User: The target is the DUF5615 domain-containing protein from Actinomycetes, and the binder is a nanobody. Residues are numbered sequentially along each chain.
Target sequence: MRCRFWPPRKLLIDECLSARLCGLLAEIGHDAVHVGDLGLLGKPDADVMAAAKEDERVVISADTDFGELLAKSGAALPSVVLLRRPGKTPEEQAAVLKATQ
Starting nanobody: EVQLVESGGGLVQPGGSLRLSCAASGRTSSIDEMGWFRQAPGQEREFVALIYWRGSSTDYSDSAKGRFTISRDNAKNTVYLQMNSLKPEDTGVYFCAARGTDYLLSDYWGQGTQVTVSS

The predicted pose of the binder on its target:
Amino acid sequence: MRCRFWPPRKLLIDECLSARLCGLLAEIGHDAVHVGDLGLLGKPDADVMAAAKEDERVVISADTDFGELLAKSGAALPSVVLLRRPGKTPEEQAAVLKATQ
Amino acid sequence: EVQLVESGGGLVQPGGSLRLSCAASGRTSSIDEMGWFRQAPGQEREFVALIYWRGSSTDYSDSAKGRFTISRDNAKNTVYLQMNSLKPEDTGVYFCAARGTDYLLSDYWGQGTQVTVSS
């Protein structure tokens, strides 16, 4: 009997959130990378958006500037998930993202 | 919220072809990925094929590679699964699925369409 599951969901974790979140998200079946792993720390949000679009990743951030960039450009991609009032710990943040499953 | 409706299932002989369709409605602009799963009687639901938002990348299960093709018509918000060289082991209920961001990270499922491959 073959076990079935979605391929891992591809996420890009913005610098405002901990890189530890990547490991926690991997435990629930997501393929998450942090901007630090891509050499994007301190880079403009537009560069982060371009990298996410190239890799077909959903951006996970607590920073509202990403929403403004999408609105100004009229671009449909990348998708951005904004964590409003994120918990203080990566564990709380991962739990919020898991609960939408 | 997104609604998914499958169609195109049916009875076909081994070696035959079927084309499944999945029409998406509702908040479809939030969809990032769409795909197909299938479930045979007494088995767990298994992944078949996935297409990413712009339709530039696809992913297939080992059993689907080379025989099935997933595609998308953006104007119709519809995803297709072209199934060729069908085998009895492809029999099952085929479910359309979508992953989106309209409610943080969201999953949607259709009702399923029956595919039967039999002589």
Structures and binding effects here are computed estimates from models, and no experiment has tested them. Round one pairs two substitutions, S56K in CDR2 and Y103W in CDR3. Say what they do to the predicted interaction with the target.

Reply: Together they are predicted to loosen it, so the starting design remains the incumbent. Binder Ser56 has no steady target contact, and binder Tyr103 only grazes target Thr100. With Lys56 and Trp103 the model settles on no reliable pose, so the contacts don't explain the loss or divide the blame.

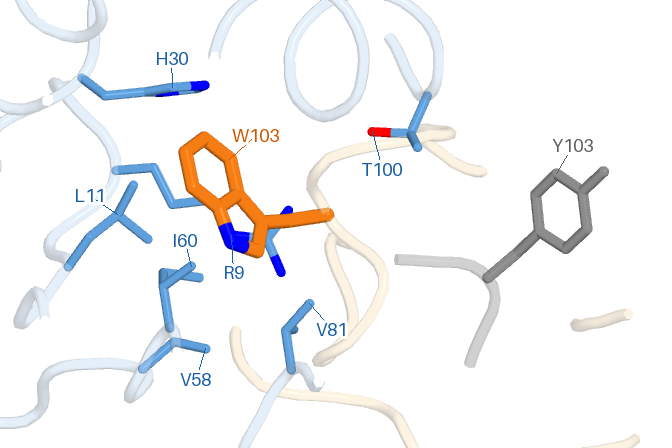
Y103W, with the old side chain in gray, the new one in orange and target residues including Arg9, Val58, Val81 and Thr100 in blue; the variant is laid onto the earlier design's pose. These views use one predicted model apiece and draw its polar contacts as dashes; the discussion ignores those that don't recur across predictions.

User: Back to the incumbent, with one substitution in CDR3: T101V. Would it disrupt binding to the target?

Reply: No, it is predicted to enhance binding, and the T101V design becomes the incumbent. Binder Thr101 sits against target Val58 and Val81; Val101 keeps both and adds Ser79. A likely reason is that valine swaps a hydroxyl for a methyl, which suits a largely aliphatic patch. Nearby, binder Arg54 trades packing on target Leu77 for packing on Pro78 and a side-chain hydrogen bond to Leu77's backbone.

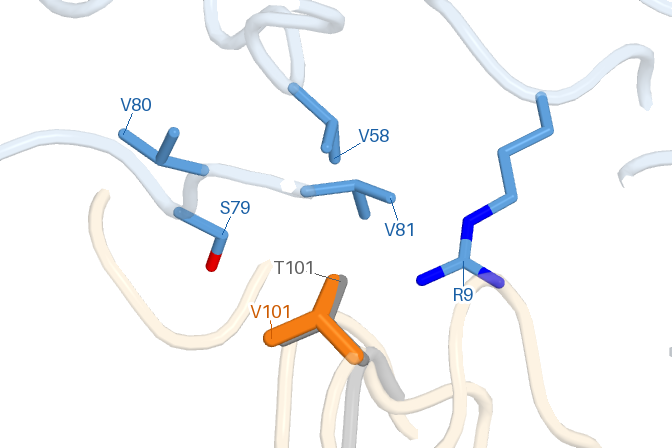
T101V beside target residues Val58, Ser79 and Val81.

User: Next, G55A in CDR2 together with V101N at the position just changed. Is this variant predicted to be the better binder?

Reply: No, it is predicted to be far worse, and the incumbent stays. Binder Gly55 lies lightly against target Glu56, while Val101 packs on Val58, Ser79 and Val81. The variant has no dependable pose. Asparagine's polar amide probably suits that aliphatic patch poorly, but G55A changes too, so the cost can't be assigned.

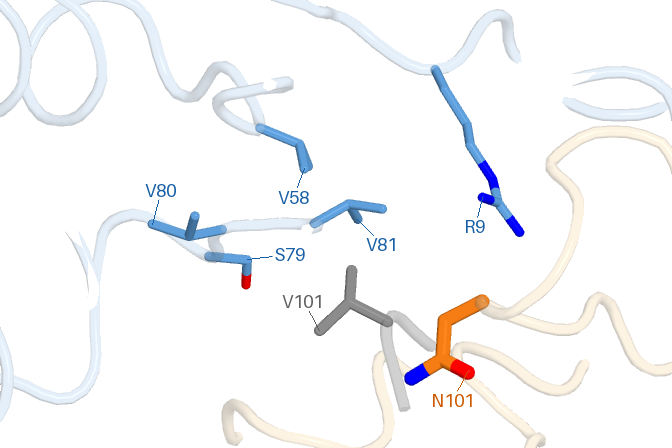
V101N beside target residues Val58, Ser79 and Val81.

User: Say what E33Q in CDR1 and G100S in CDR3 do to the interaction when made together.

Reply: They are predicted to tighten it, and the design carrying both is the new incumbent. The changed residues hardly alter their own contacts: binder residue 33 still lightly meets target Trp6 and Arg9, and residue 100 keeps its backbone hydrogen bond to Arg9. The gains lie elsewhere. Binder Asp107 now forms a salt bridge with Arg9, Ser106 gives it a backbone hydrogen bond, and Arg54's side chain bonds to Ala75's backbone. These may explain the improvement, though not which substitution brings it.

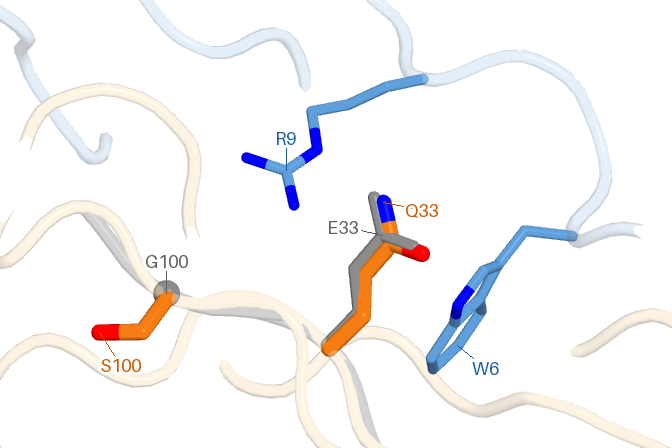
E33Q and G100S near target residues Trp6 and Arg9.

User: Now Y52F in CDR2 plus R99W in CDR3. Would the pair disrupt binding?

Reply: Yes, severely, by prediction; the incumbent is unchanged. Binder Tyr52 packs on target Glu56. Binder Arg99 packs on Trp6 and Arg9 and its side chain hydrogen-bonds to Pro7's backbone, though it also sits near Arg9's matching positive charge. The variant yields no pose worth interpreting, so neither substitution can be singled out.

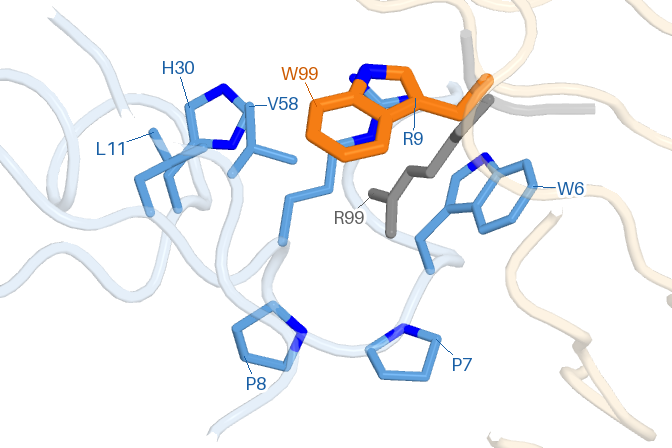
R99W near target residues Trp6, Pro7, Arg9, Leu11 and Val58.

User: Then take R99W alone on the incumbent. Is that variant predicted to be the better binder?

Reply: No, it is predicted to be worse, and it isn't carried forward. Trp99 does pack on target Trp6, Arg9, Leu11 and Val58, a broader apolar contact than arginine's. But the hydrogen bond to Pro7 goes, as do binder Glu44's salt bridge with Arg4, Ser56's backbone hydrogen bond to Glu56 and Leu105's packing on Arg9. Perhaps the added aromatic surface doesn't repay those polar losses.

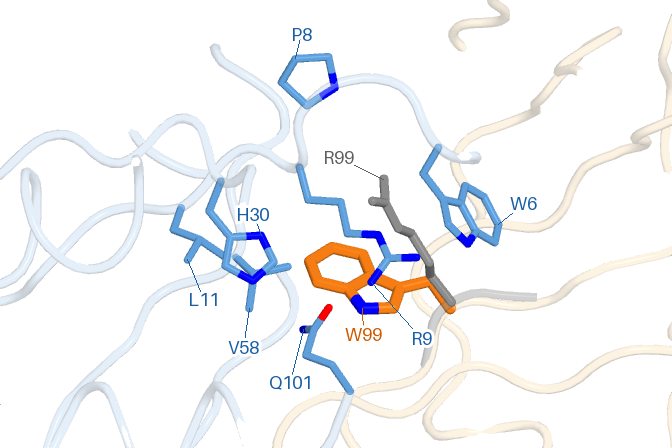
R99W near target residues Trp6, Arg9, Leu11 and Val58.

User: Two CDR3 substitutions next, V101L and L105Y. Say what they do to the interaction.

Reply: They are predicted to loosen it greatly, so the incumbent holds. Leu101 keeps target Val58 and Ser79 but loses Val81. Residue 105 moves from Arg9, Leu11, His30 and Leu97 to Ile28, Leu97 and Lys98. Binder Arg54 also loses its contacts with Lys53, Ala75 and Pro78. The larger side chains may force the loop to shift, but the round doesn't separate them.

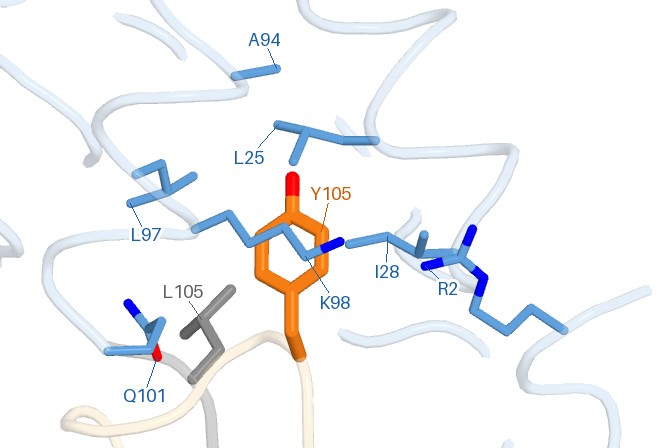
L105Y near target residues Ile28, Leu97 and Lys98, with the old binder laid onto the new pose.

User: Try R99W again, this time with D32H in CDR1. Would this combination disrupt binding?

Reply: No, it is predicted to enhance binding, and this design becomes the incumbent. Binder Asp32 has only a hydrogen bond to target Ser79. His32 keeps one there, adds a side-chain hydrogen bond to Glu56's backbone, and packs on Arg57, Val58 and Ser79. Trp99 reaches Trp6, Arg9, Leu11, His30 and Val58. R99W alone is predicted to hurt this same parent, so D32H makes the difference in Trp99's presence, plausibly because histidine offers an aromatic ring where aspartate offers a negative charge. D32H without Trp99 remains untested.

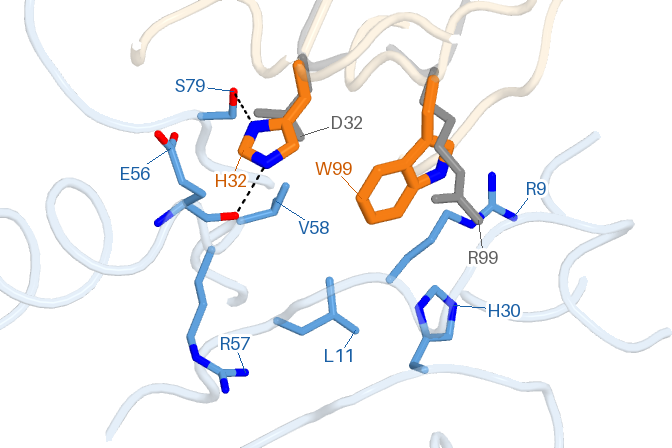
D32H and R99W among target residues Arg9, Leu11, His30, Glu56, Val58 and Ser79.

User: From there, R54I in CDR2 and L105S in CDR3. Is the result predicted to be the better binder?

Reply: No, it is predicted to be far worse; the incumbent stays. Binder Arg54's side chain hydrogen-bonds to target Ser79 and to Leu77's backbone and packs on Pro78 and Ser79, while its backbone bonds to Lys53. Leu105 packs on Val81 and Thr100. No convincing pose emerges for the variant. Isoleucine can't make arginine's side-chain hydrogen bonds and serine offers little apolar surface, so either could contribute.

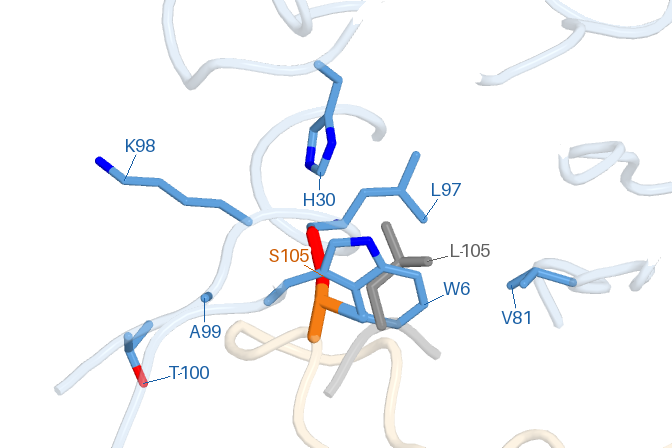
L105S near target residues Val81, Leu97 and Thr100.

User: Say what G55D in CDR2 and S106R in CDR3 do together.

Reply: They are predicted to loosen the interaction greatly, leaving the incumbent in place. Asp55 brings a negative charge close to target Glu56, a likely source of repulsion. Arg106 touches Thr100 as lightly as Ser106 did. Binder Arg54 gains a salt bridge with Glu56, yet His32 loses Arg57 and Arg45 loses Phe5. S106R's share is unknown.

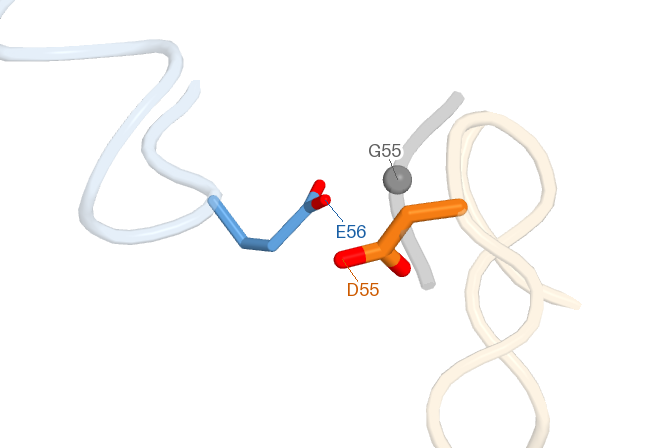
G55D beside target residue Glu56.

User: Now S57L in CDR2 with D107N in CDR3. Would they disrupt binding?

Reply: Yes, badly, according to the prediction, and the incumbent survives. Binder Ser57 hydrogen-bonds to and packs on target Glu56; Asp107 hydrogen-bonds to Trp6 and forms a salt bridge with Arg9. The variant's pose is too uncertain to read. Leucine can't supply serine's side-chain hydrogen bond, and neutral asparagine can't supply the salt bridge, so both are suspects.

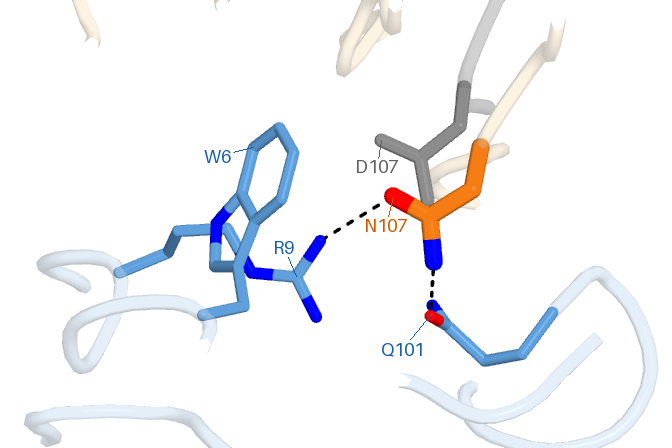
D107N near target residues Trp6 and Arg9.

User: G55D returns, now with L104V in CDR3. Is this variant predicted to be the better binder?

Reply: No, it is predicted to be far worse, and the incumbent is kept. Binder Leu104 packs on target Val96 and Thr100, and Gly55 lightly touches Glu56. Again no trustworthy pose appears. An acid near Glu56 is a plausible problem, but valine's shorter side chain could matter as well.

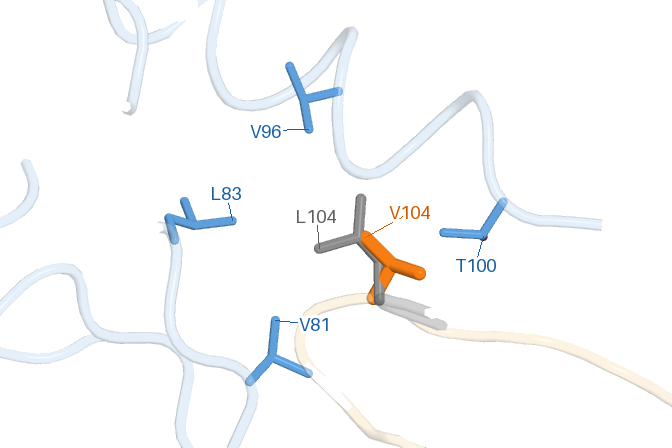
L104V near target residues Val96 and Thr100, with the variant laid onto the earlier design's pose.

User: Say what G35R in CDR1 and S57D in CDR2 do to the interaction.

Reply: The pair is predicted to loosen it greatly; the incumbent doesn't change. Arg35 gains packing on target Pro7 and a side-chain hydrogen bond to its backbone. Asp57, however, loses serine's hydrogen bond and packing at Glu56 and places like charges together, a probable penalty. Binder His32, Gln33 and Phe37 also lose contacts with Arg57, Trp6 and Phe5 respectively. The two effects remain entangled.

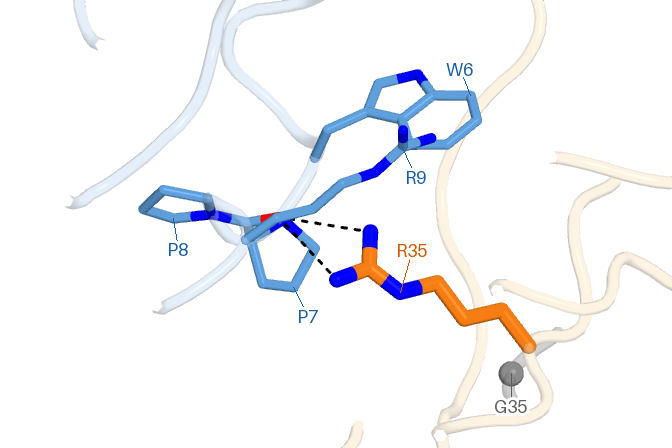
G35R near target residues Trp6, Pro7 and Arg9.

User: Next, H32Y in CDR1 and S57G in CDR2. Would they disrupt binding?

Reply: Yes, strongly, by prediction, so the incumbent remains. His32 hydrogen-bonds to target Ser79 and Glu56's backbone and packs on Arg57, Val58 and Ser79; Ser57 engages Glu56. The variant gives no firm pose. Glycine has no side chain to replace serine's hydrogen bond, but tyrosine's bulk may also count.

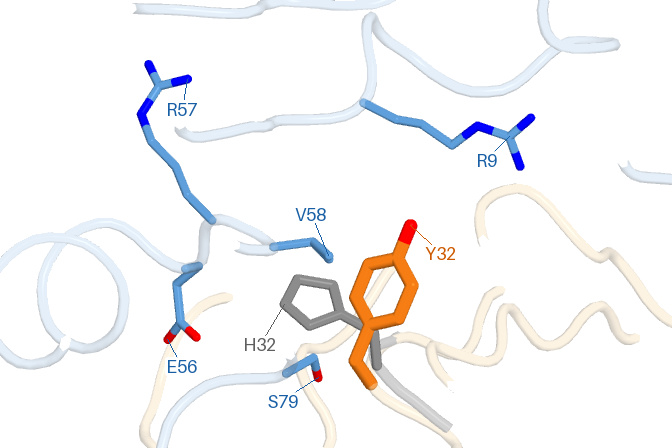
H32Y near target residues Glu56, Arg57, Val58 and Ser79, with the variant laid onto the earlier design's pose.

User: A single CDR3 substitution, A97I. Is it predicted to give the better binder?

Reply: No, it is predicted to be worse, and the incumbent stands. Ile97 still packs on target Trp6, as Ala97 does. Around it, though, binder Asp107 loses its hydrogen bond to Trp6, Trp99 loses His30 and Arg45 loses Phe5. The extra bulk probably disturbs these neighbors.

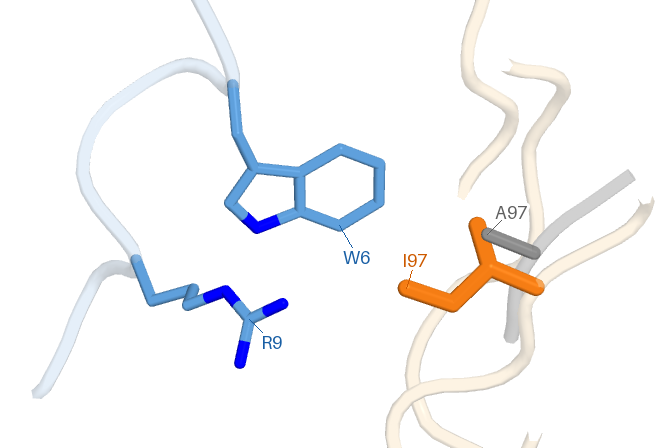
A97I near target residues Trp6 and Arg9.

User: And H32N in CDR1 with L105I in CDR3? Say what they do.

Reply: They are predicted to loosen the interaction greatly, and the incumbent is retained. Asn32 keeps the hydrogen bond to target Ser79 but loses the one to Glu56's backbone and the packing on Arg57, Val58 and Ser79. Ile105 keeps Val81 but loses Thr100, including a backbone hydrogen bond. Asparagine lacks histidine's aromatic ring, a plausible part of the cost, though L105I may share it.

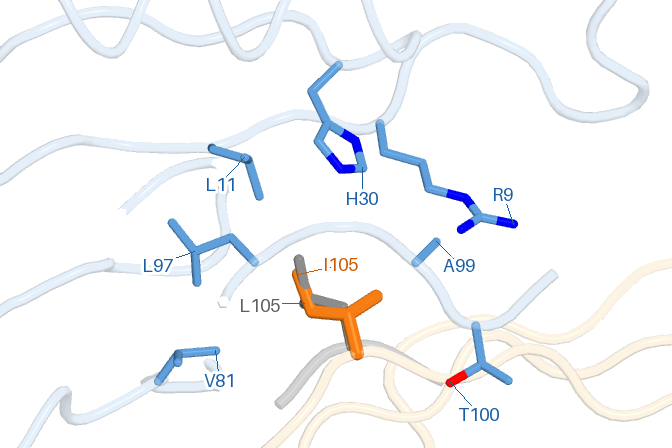
L105I near target residues Val81 and Thr100.

User: Which design is best overall?

Reply: The one combining D32H, E33Q, R99W, G100S and T101V, predicted to bind far better than the start.
Best design: EVQLVESGGGLVQPGGSLRLSCAASGRTSSIHQMGWFRQAPGQEREFVALIYWRGSSTDYSDSAKGRFTISRDNAKNTVYLQMNSLKPEDTGVYFCAAWSVDYLLSDYWGQGTQVTVSS

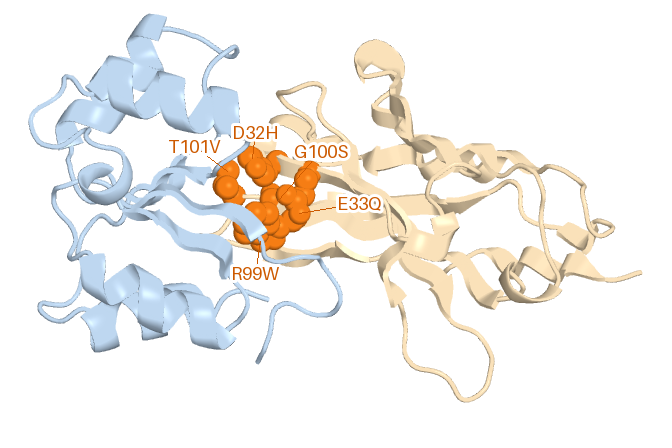
The whole complex, with the target in pale blue, the binder in pale orange and the side chains that differ from the start as orange spheres.

User: So what does this target want from a binder?

Reply: The predictions favor a compact aliphatic side chain at binder position 101, against target Val58 and Val81. Valine beats threonine there in a direct comparison; asparagine and leucine fare badly, but only in pairs. Position 97 favors small alanine beside Trp6, since isoleucine alone is predicted to hurt.

Positions 32 and 99 are best treated together. Tryptophan at 99 covers Trp6, Leu11 and Val58, but is predicted to pay off only with histidine at 32, which reaches Glu56's backbone and Ser79.

Around Glu56, the safer choices are glycine at 55 and a small, neutral hydroxyl side chain, serine, at 57. Added acids are best avoided there. Keeping Arg54 for the Leu77 to Ser79 stretch, Asp107 for Arg9 and Trp6, and leucines at 104 and 105 for the patch around Val81, Val96 and Thr100 also looks prudent. The evidence at 54, 55, 57, 104, 105 and 107 comes only from paired substitutions, so these are cautions rather than isolated effects.